The target is a CN hydrolase domain-containing protein from a Candidatus Bathyarchaeota archaeon, and the sequence shown may be one domain of it. The site combines one face of a helix with neighboring strands and a short loop. The binder is a nanobody of 123 residues.

Target sequence: MRVSLIHLKTRDSLEEIFKAVHERIREAAEQKPNFVALPEYFSVPGFIEKYSSVMEIFESTYDPTVKFLMEVSAELPDIYIVGGTLIERDRNAFFNTCTVWKDAELLGAYRKRNLVNVEVKMGLSRGDRPAVFPTEFGKIGLLICADIFDAEAVKQTVDLGAEVIFLPVASLSTHPDVKGHPLSEKIASENGVYIAKIGNVRSGARGGRSAVIAPWGVIGEAPLTPTDFVLTVDLDMQRLKAYRKGISGGFSTPR

Starting nanobody: EVKLVESGGGLVQPGGSLRLSCAASGGTFSKYGYGWYRQTPGKQRDLVADITSLGRTYYGDSVKGRFTISRDNTKNTVYLQMNSLKPEDTAVYYCARLTFIISSRKLEPDNYWGQGTQVTVSS

The two are predicted to dock like this:
């Protein structure tokens, strides 16, 4: 399985965002990845705290984002698009939602279950179910940002057979002395999963480190500079299966 | 304020053709899907055809092969070409703006409808 993570610098307009993302996805496609993945809120200019309401975000970003993801998926046949996250409305509720696309078709979606303070203040609702999808390359799971701290959410995703967890994150201020990905490394090693963390970077922000974490350590990481970066990594799925047998005494879930 | 205005309805003989138009104003036409629905008295509005923002089309079984939905983003207009018309096609035809619903994986009306245009197929 080959994955390309689109590590993004934040921008002030939707037009600038889609232009930059499209260019990086075309760059990624030259590596012939099986998956291209985008960050949390990739199509929200600035970030969600810039807005006075979740309705304002939804009205300006939802339909253009869905159109953009469909267009990119149509242009790149045979590539799965992990669409980062967008603000989804369902009746009177709003969600932070990750979508998966192939051939301009929506294959699945996941609603963030563990909201951060700004999301609660904006009036977002929690999701209520895990998301795991079979592909010819392996089973993929979706979690969003703070969901990785929820041991039950991680367990449900693993128990449904996820081999690779895509984890869209938004740039958060991280102290410059924080090294590596200690929680993601622990989760990957204990559960026998890859974690593909897709972040962005804001001007003056720290954190938002895009990386691929194997059970045996970090196997790829975007630079810590405030620039766009395409991170392409090969995932050894046979090594993952062997690792899982080792930690379970031979009772691991096969591919 | 989004407005949808249908035109092109009328009386036609069985086997005839009509072309309906739906002109959209007050919004960003290119980012939405659009659909044609029809209603006979005492019944719900039924989907006739829809078209995504990418131009992908869907047709109800009763009209497949006879009707063609299309869009012109430069004119902010959606069309329904109706060929081989039958008496059963007699209805009020409505244009609706659609949005993609992630949970259902379908295009659905987002509450913007035209006022309708009558199509009558009668000898």
């Amino acid at each position: 399985m080959r994955v390309s993570l689109i590590h993004l610098k934040t921008r002030d307009s939707l037009e600038e965002i889609f232009k930059a993302v499209h260019e990086r996805i075309r760059e990624a496609a030259e590596q012939k990845p099986n998956f291209v993945a985008l960050p949390e809120y990739f199509s929200v200019p600035g970030f969600i705290e810039k807005y006075s309401s979740v309705m304002e975000i939804f009205e300006s970003t939802y339909d253009p984002t869905v159109k953009f993801l469909m267009e990119v998926s149509a242009e790149l046949p045979d590539i799965y698009i992990v669409g980062g996250t967008l603000i989804e409305r369902d009746r009177n509720a709003f969600f932070n939602t990750c979508t998966v696309w192939k051939d301009a078709e929506l294959l699945g979606a996941y609603r963030k279950r563990n909201l951060v303070n700004v999301e609660v203040k904006m009036g977002l609702s929690r999701g209520d179910r895990p998301a795991v999808f079979p592909t010819e390359f392996g089973k993929i799971g979706l979690l969003i940002c703070a969901d990785i701290f929820d041991a039950e959410a991680v367990k449900q995703t693993v128990d449904l057979g996820a081999e690779v967890i895509f984890l869209p994150v938004a740039s958060l201020s991280t102290h410059p002395d924080v090294k590596g990905h200690p929680l993601s490394e622990k989760i990957a090693s204990e559960n026998g999963v890859y974690i593909a963390k897709i972040g962005n970077v804001r001007s003056g922000a720290r954190g938002g480190r895009s990386a691929v974490i194997a059970p045996w350590g970090v196997i790829g990481e975007a630079p810590l500079t405030p620039t766009d970066f395409v991170l392409t990594v090969d995932l050894d799925m046979q090594r993952l299966k062997a690792y899982r047998k080792g930690i379970s005494g031979g009772f691991s879930t096969p591919r | 304020e989004v407005k949808l205005v249908e035109s092109g309805g009328g009386l036609v003989q069985p086997g005839g053709s009509l072309r309906l138009s739906c002109a959209a104003s007050g919004g960003t036409f290119s980012k939405y899907g659009y659909g044609w629905y029809r209603q006979t008295p005492g019944k719900q509005r039924d989907l006739v055809a829809d078209i995504t923002s990418l131009g992908r089309t869907y047709y109800g079984d009763s009209v497949k092969g006879r009707f063609t939905i299309s869009r012109d983003n430069t004119k902010n207009t959606v069309y329904l070409q109706m060929n081989s018309l039958k008496p059963e096609d007699t209805a009020v035809y409505y244009c609706a703006r659609l949005t993609f619903i992630i949970s259902s994986r379908k295009l659905e009306p987002d509450n913007y409808w035209g006022q309708g245009t009558q199509v009558t197929v009668s000898s």

All structures and binding effects described here are computed, so they are plausible estimates rather than measurements.

At the start, the binder's CDR3 loop places Phe100 against target Val66, Met70, Trp101 and Leu106, and Ile102 against target Tyr62, Leu86, Glu88, Thr99 and Leu106. CDR1 meets the target helix at Asp63 and Lys67, while CDR2 covers target Lys67, Met70 and Glu71 and reaches the loop at Asp103. Each mutant is made from, and compared with, the best design so far, called the incumbent.

## Mutant 1: positions 30 and 105

Ser30Ile with Arg105Leu ranks far lower than the starting design. Originally, the backbone of binder Ser30 hydrogen-bonds to target Lys67, while binder Arg105 lies along target Leu106 and Leu107 and bonds to the latter's backbone. The mutant cannot be placed reliably on the target, so its contacts are unknown, and neither substitution can be blamed alone.

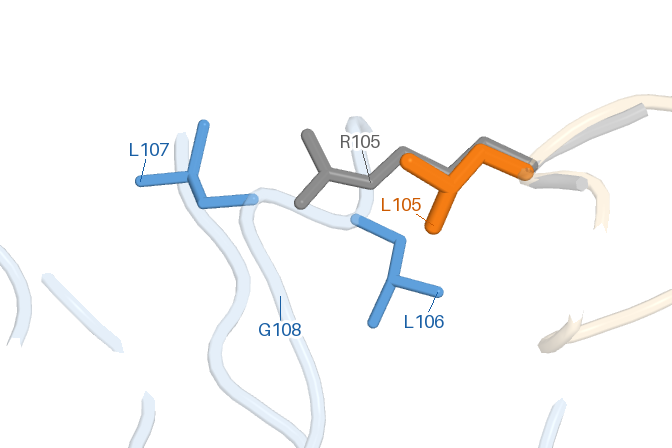
Arg105Leu is shown with the old side chain in gray, the new one in orange, and target Leu106, Leu107 and Gly108 in blue. Here and below, any dashes link polar atoms that lie close in one sampled model; the discussion ignores those that don't recur across predictions.

## Mutant 2: positions 101 and 103

With Ile101Asp and Ser103Val, predicted affinity falls sharply. Binder Ile101 only grazes target Tyr62, as binder Ser103 does target Glu88 and Arg111, and the mutant has no dependable bound structure. Such faint contacts do not explain the loss; perhaps the pair disturbs the shape of CDR3.

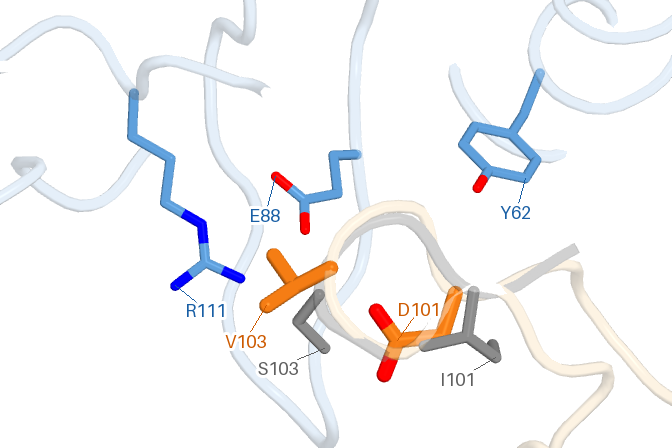
Ile101Asp and Ser103Val are shown with target Tyr62, Glu88 and Arg111.

## Mutant 3: position 105

Arg105Gly scores level with the incumbent and is not kept. Glycine gives up the packing and hydrogen bond of arginine, leaving a faint contact with target Leu106. Those interactions therefore seem to contribute little overall.

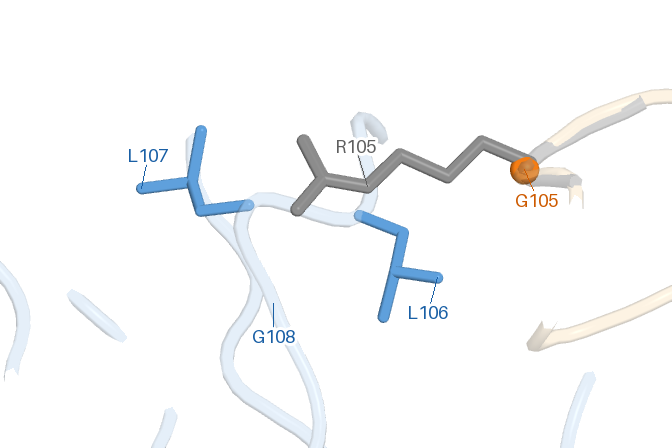
Arg105Gly appears beside target Leu106, Leu107 and Gly108.

## Mutant 4: positions 32 and 102

Tyr32Phe with Ile102Gln comes out far behind in the prediction, and its placement is uncertain. The first substitution removes a hydroxyl from a ring resting against target Asp63. The second puts a polar amide where isoleucine meets target Tyr62, Leu86 and Leu106. Burying an amide there is plausibly costly, although this pair cannot separate the two effects.

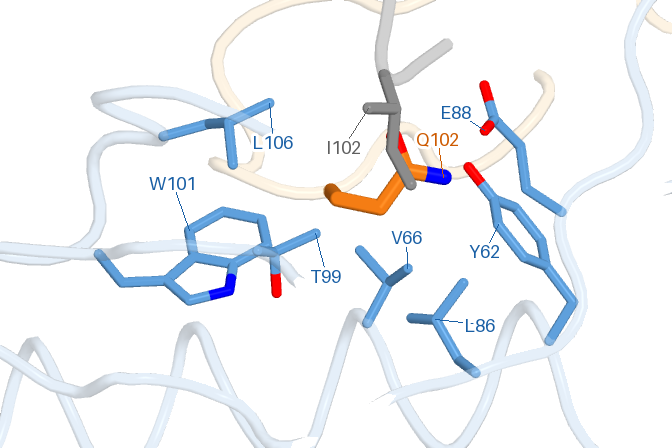
Ile102Gln is overlaid on the incumbent's pose, among target residues including Tyr62, Leu86 and Leu106.

## Mutant 5: position 31

Lys31Asp ranks far higher and becomes the incumbent. The binder's lysine only brushes target Asp63 and Lys67, whereas aspartate sits against target Pro64 and Lys67 and forms a salt bridge with the latter. Replacing a like charge with an opposite one probably explains the gain, which comes despite the loss of the backbone hydrogen bond from binder Ser30 to target Lys67.

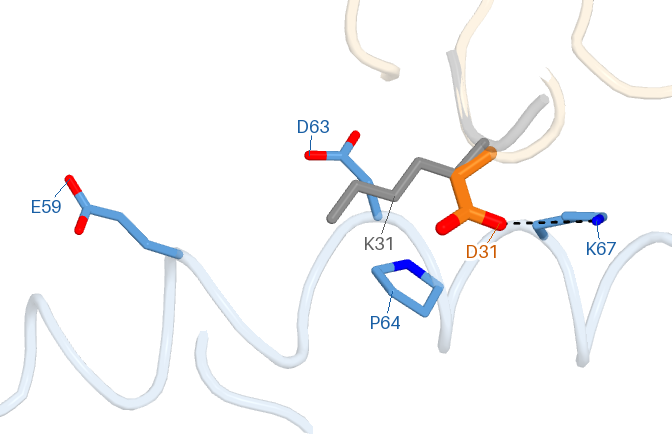
Lys31Asp is shown with target Glu59, Asp63, Pro64 and Lys67.

## Mutant 6: position 99

Thr99Asn in the binder scores below the incumbent. Both residues hydrogen-bond to target Asp63, so the contacts leave the difference unexplained. The branched side chain of threonine may support the loop better.

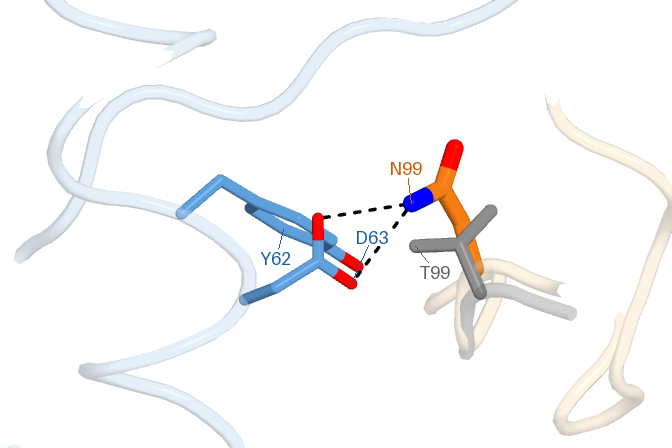
Binder Thr99Asn appears beside target Tyr62 and Asp63.

## Mutant 7: position 52

With Thr52Asn, predicted affinity rises, and the substitution is carried forward alongside Lys31Asp. Threonine makes no lasting contact with the target, while asparagine just reaches target Met70. So light a touch hardly accounts for the gain, and an indirect effect on CDR2 is possible.

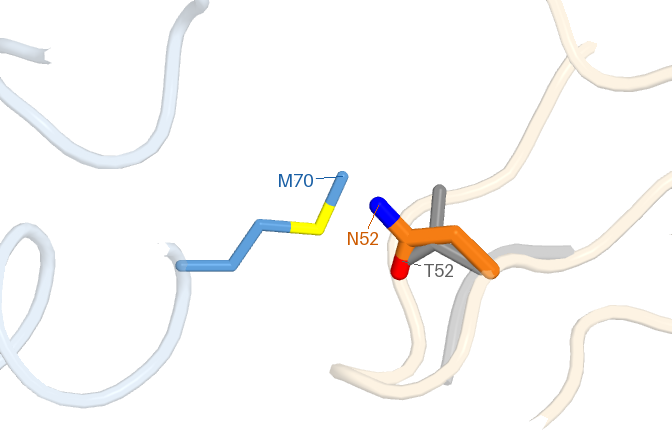
Thr52Asn is shown near target Met70.

## Mutant 8: positions 53 and 54

Ser53Val with Leu54Val comes out ahead in the prediction, and both join the incumbent. Position 53 keeps its contact with target Lys67 and adds Met70; position 54 keeps target Met70 and Glu71 and adds Ala74. Nearby, binder Arg56 gains packing and a salt bridge with target Asp103, while binder Arg105 stops packing against target Leu107. Compact nonpolar side chains appear to suit this helix face, but the credit belongs to the pair.

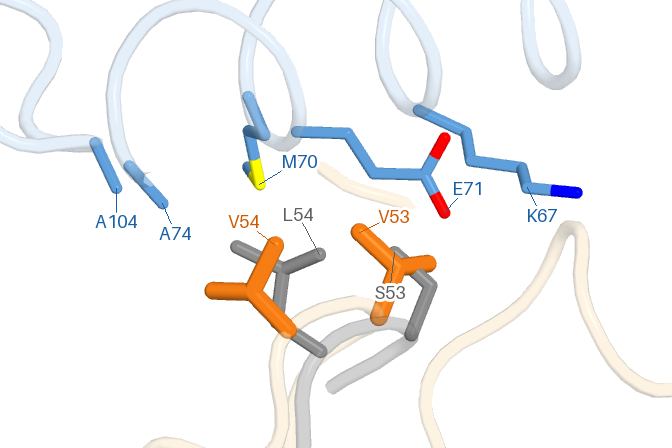
Ser53Val and Leu54Val are shown with target Lys67, Met70, Glu71, Ala74 and Ala104.

## Mutant 9: position 31

Asp31Tyr ranks about the same, so aspartate stays. Tyrosine still lies against target Pro64 and Lys67, but the salt bridge disappears, as does a hydrogen bond that the incumbent now makes from binder Ser30 to target Lys67. A negative charge thus seems optional. The earlier gain may owe much to removing lysine and establishing close packing, which both replacements achieve.

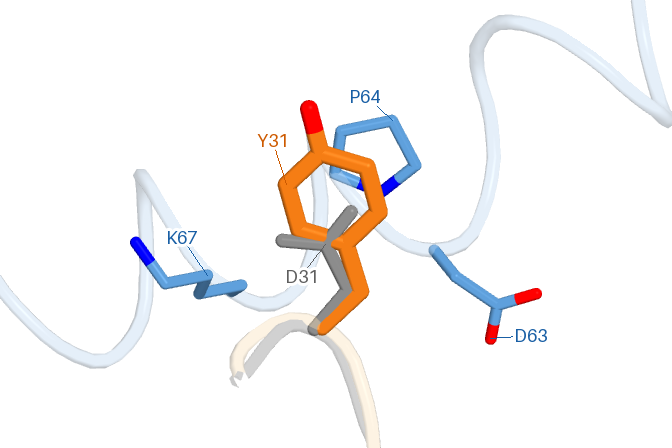
Asp31Tyr appears with target Asp63, Pro64 and Lys67.

## Mutant 10: position 30

Ser30Asp leaves predicted affinity essentially unchanged and is set aside. The serine's hydrogen bond to target Lys67 gives way to a marginal contact. Although the charges are complementary, no salt bridge forms.

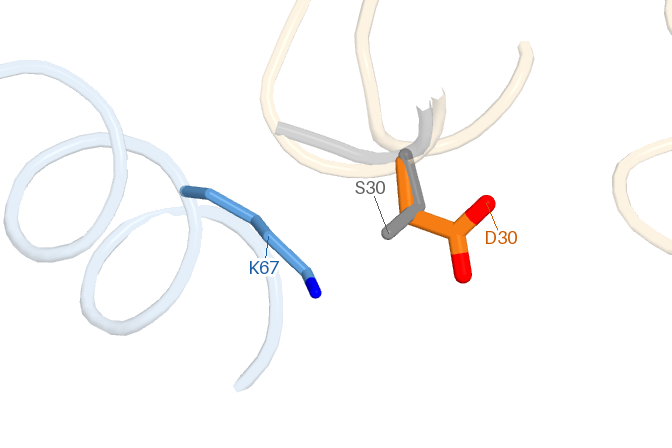
Ser30Asp is shown beside target Lys67.

## Mutant 11: positions 53 and 100

Val53Leu with Phe100Tyr ranks lower. Leucine adds target Val66 to its neighbors, and tyrosine retains the contacts of phenylalanine, so no lost interaction explains the result. The larger leucine may crowd the interface, or the new hydroxyl may sit poorly in nonpolar surroundings.

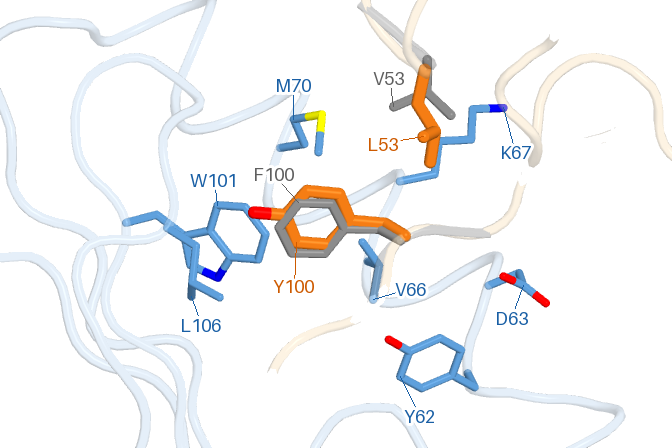
Val53Leu and Phe100Tyr appear among target residues including Val66, Lys67, Met70 and Trp101.

## Mutant 12: positions 100 and 102

Phe100Met with Ile102Tyr scores far below the incumbent. Methionine keeps the backbone hydrogen bond to target Tyr62 and the contact with Val66, but loses target Met70, Trp101 and Leu106. Tyrosine retains target Glu88 and Leu106 and gains Thr97, but loses target Tyr62, Leu86 and Thr99. Poorer coverage of the hydrophobic patch by the two together is the likely cause.

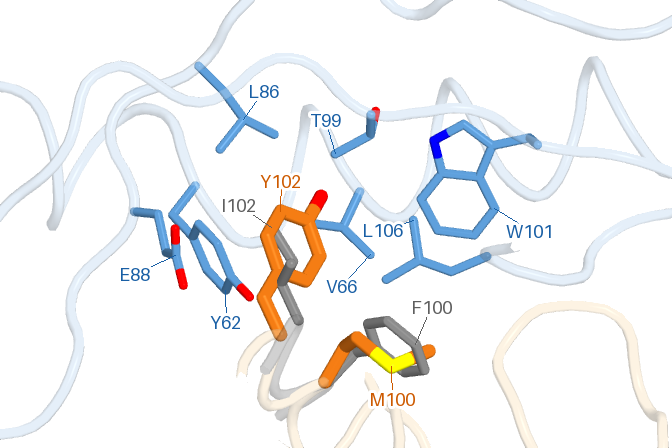
Phe100Met and Ile102Tyr are shown with target residues including Tyr62, Val66, Leu86, Trp101 and Leu106.

## Mutant 13: position 103

Ser103Arg comes out even in the prediction and is not adopted. Serine skims target Glu88, Asp90 and Arg111. Arginine forms a salt bridge with target Asp90 but also approaches target Arg91, so attraction and repulsion may cancel.

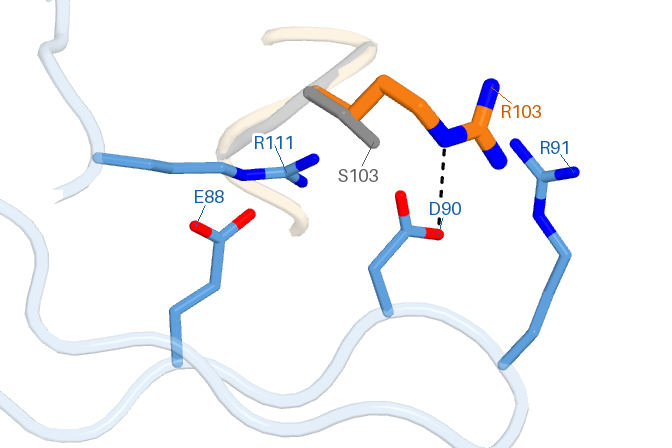
Ser103Arg appears with target Glu88, Asp90, Arg91 and Arg111.

## Mutant 14: position 30

Ser30Glu scores on a par with the incumbent, which keeps its serine. Glutamate trades the hydrogen bond to target Lys67 for packing against it. As with aspartate, no salt bridge results, suggesting that this position is poorly placed to exploit a negative charge.

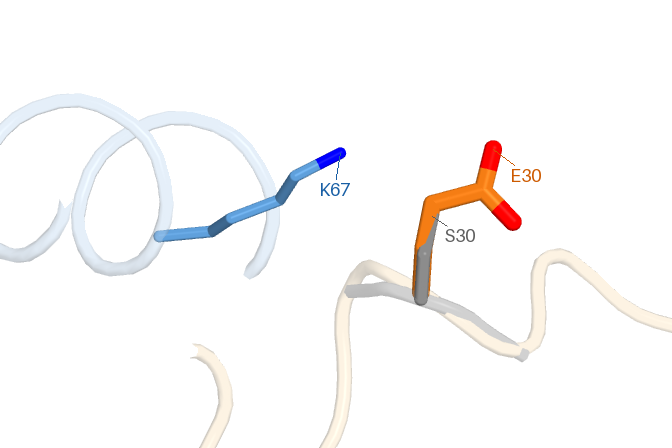
Ser30Glu is shown beside target Lys67.

## Mutant 15: position 102

With Ile102Glu, predicted affinity falls steeply, and no trustworthy bound arrangement emerges. This single substitution isolates the importance of position 102. In place of isoleucine, a carboxylate would have to shed water beside target Leu86 and Leu106 and lie near the like charge of target Glu88, both probably unfavorable.

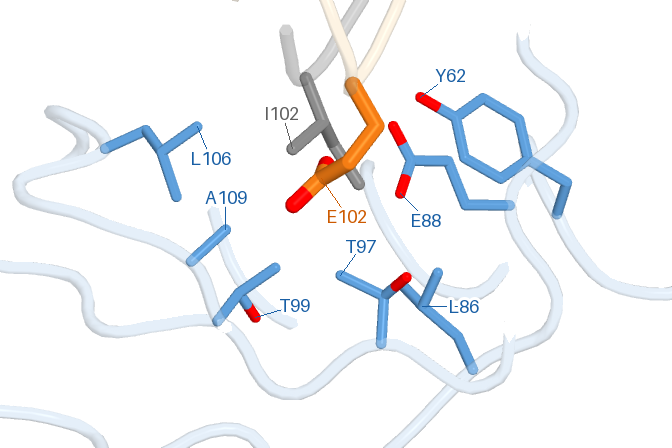
Ile102Glu is overlaid on the incumbent's pose, among target residues including Tyr62, Leu86, Glu88 and Leu106.

## Mutant 16: positions 100 and 105

Phe100Glu with Arg105Gln ranks far lower. Glutamate keeps the backbone bond to target Tyr62 and still meets Val66 and Met70, but loses target Trp101 and Leu106. Glutamine loses the bond to the target Leu107 backbone and only brushes that strand. Binder Arg56 also exchanges its packing and salt bridge with target Asp103 for packing and a hydrogen bond at target Ala104. Since Arg105Gly is neutral in an earlier background, replacing the aromatic ring with a charge is the likelier cause, though it is not tested alone.

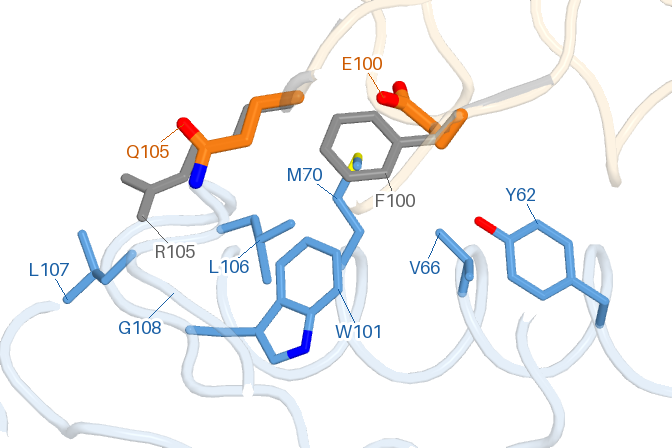
Phe100Glu and Arg105Gln appear with target residues including Val66, Met70, Trp101, Leu106 and Leu107.

## What the predictions favor

The best design of the series carries Lys31Asp, Thr52Asn, Ser53Val and Leu54Val. It ranks far higher than the start, and its interface is predicted with confidence.

Final nanobody: EVKLVESGGGLVQPGGSLRLSCAASGGTFSDYGYGWYRQTPGKQRDLVADINVVGRTYYGDSVKGRFTISRDNTKNTVYLQMNSLKPEDTAVYYCARLTFIISSRKLEPDNYWGQGTQVTVSS

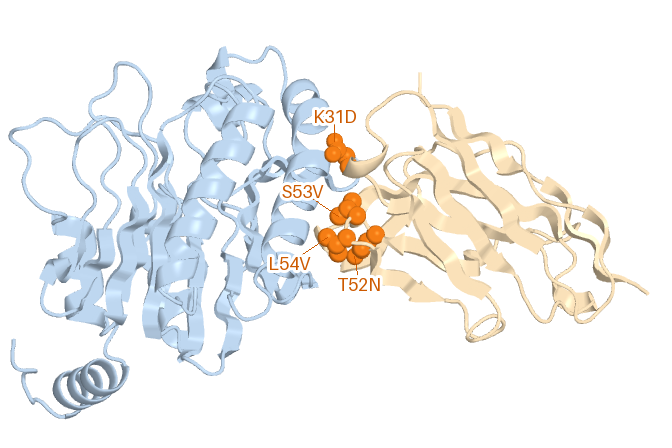
The final complex is shown with the target in pale blue, the binder in pale orange, and side chains that differ from the start as orange spheres.

The predictions favor a hydrophobic center in CDR3, with binder Phe100 and Ile102 covering the patch formed by target Tyr62, Val66, Met70, Leu86, Trp101 and Leu106. Every mutant that alters either ranks lower, although only Ile102Glu is tested alone. Beside them, binder position 99 does better with threonine than asparagine as a partner for target Asp63.

Along the helix, they favor a residue at binder position 31 that fits against target Pro64 and Lys67, with aspartate and tyrosine serving about equally. In CDR2 they favor asparagine at 52 and the pair of valines at 53 and 54 around target Met70, with binder Arg56 bridging to target Asp103. Binder positions 30, 103 and 105 tolerate the single substitutions tried but gain nothing from them.

The changes to avoid, on these predictions, are a lysine at binder position 31 facing target Lys67, charged or more polar side chains at binder positions 100 and 102, and combinations such as Ile101Asp with Ser103Val or Ser30Ile with Arg105Leu, which prove costly even though they leave the central side chains unchanged.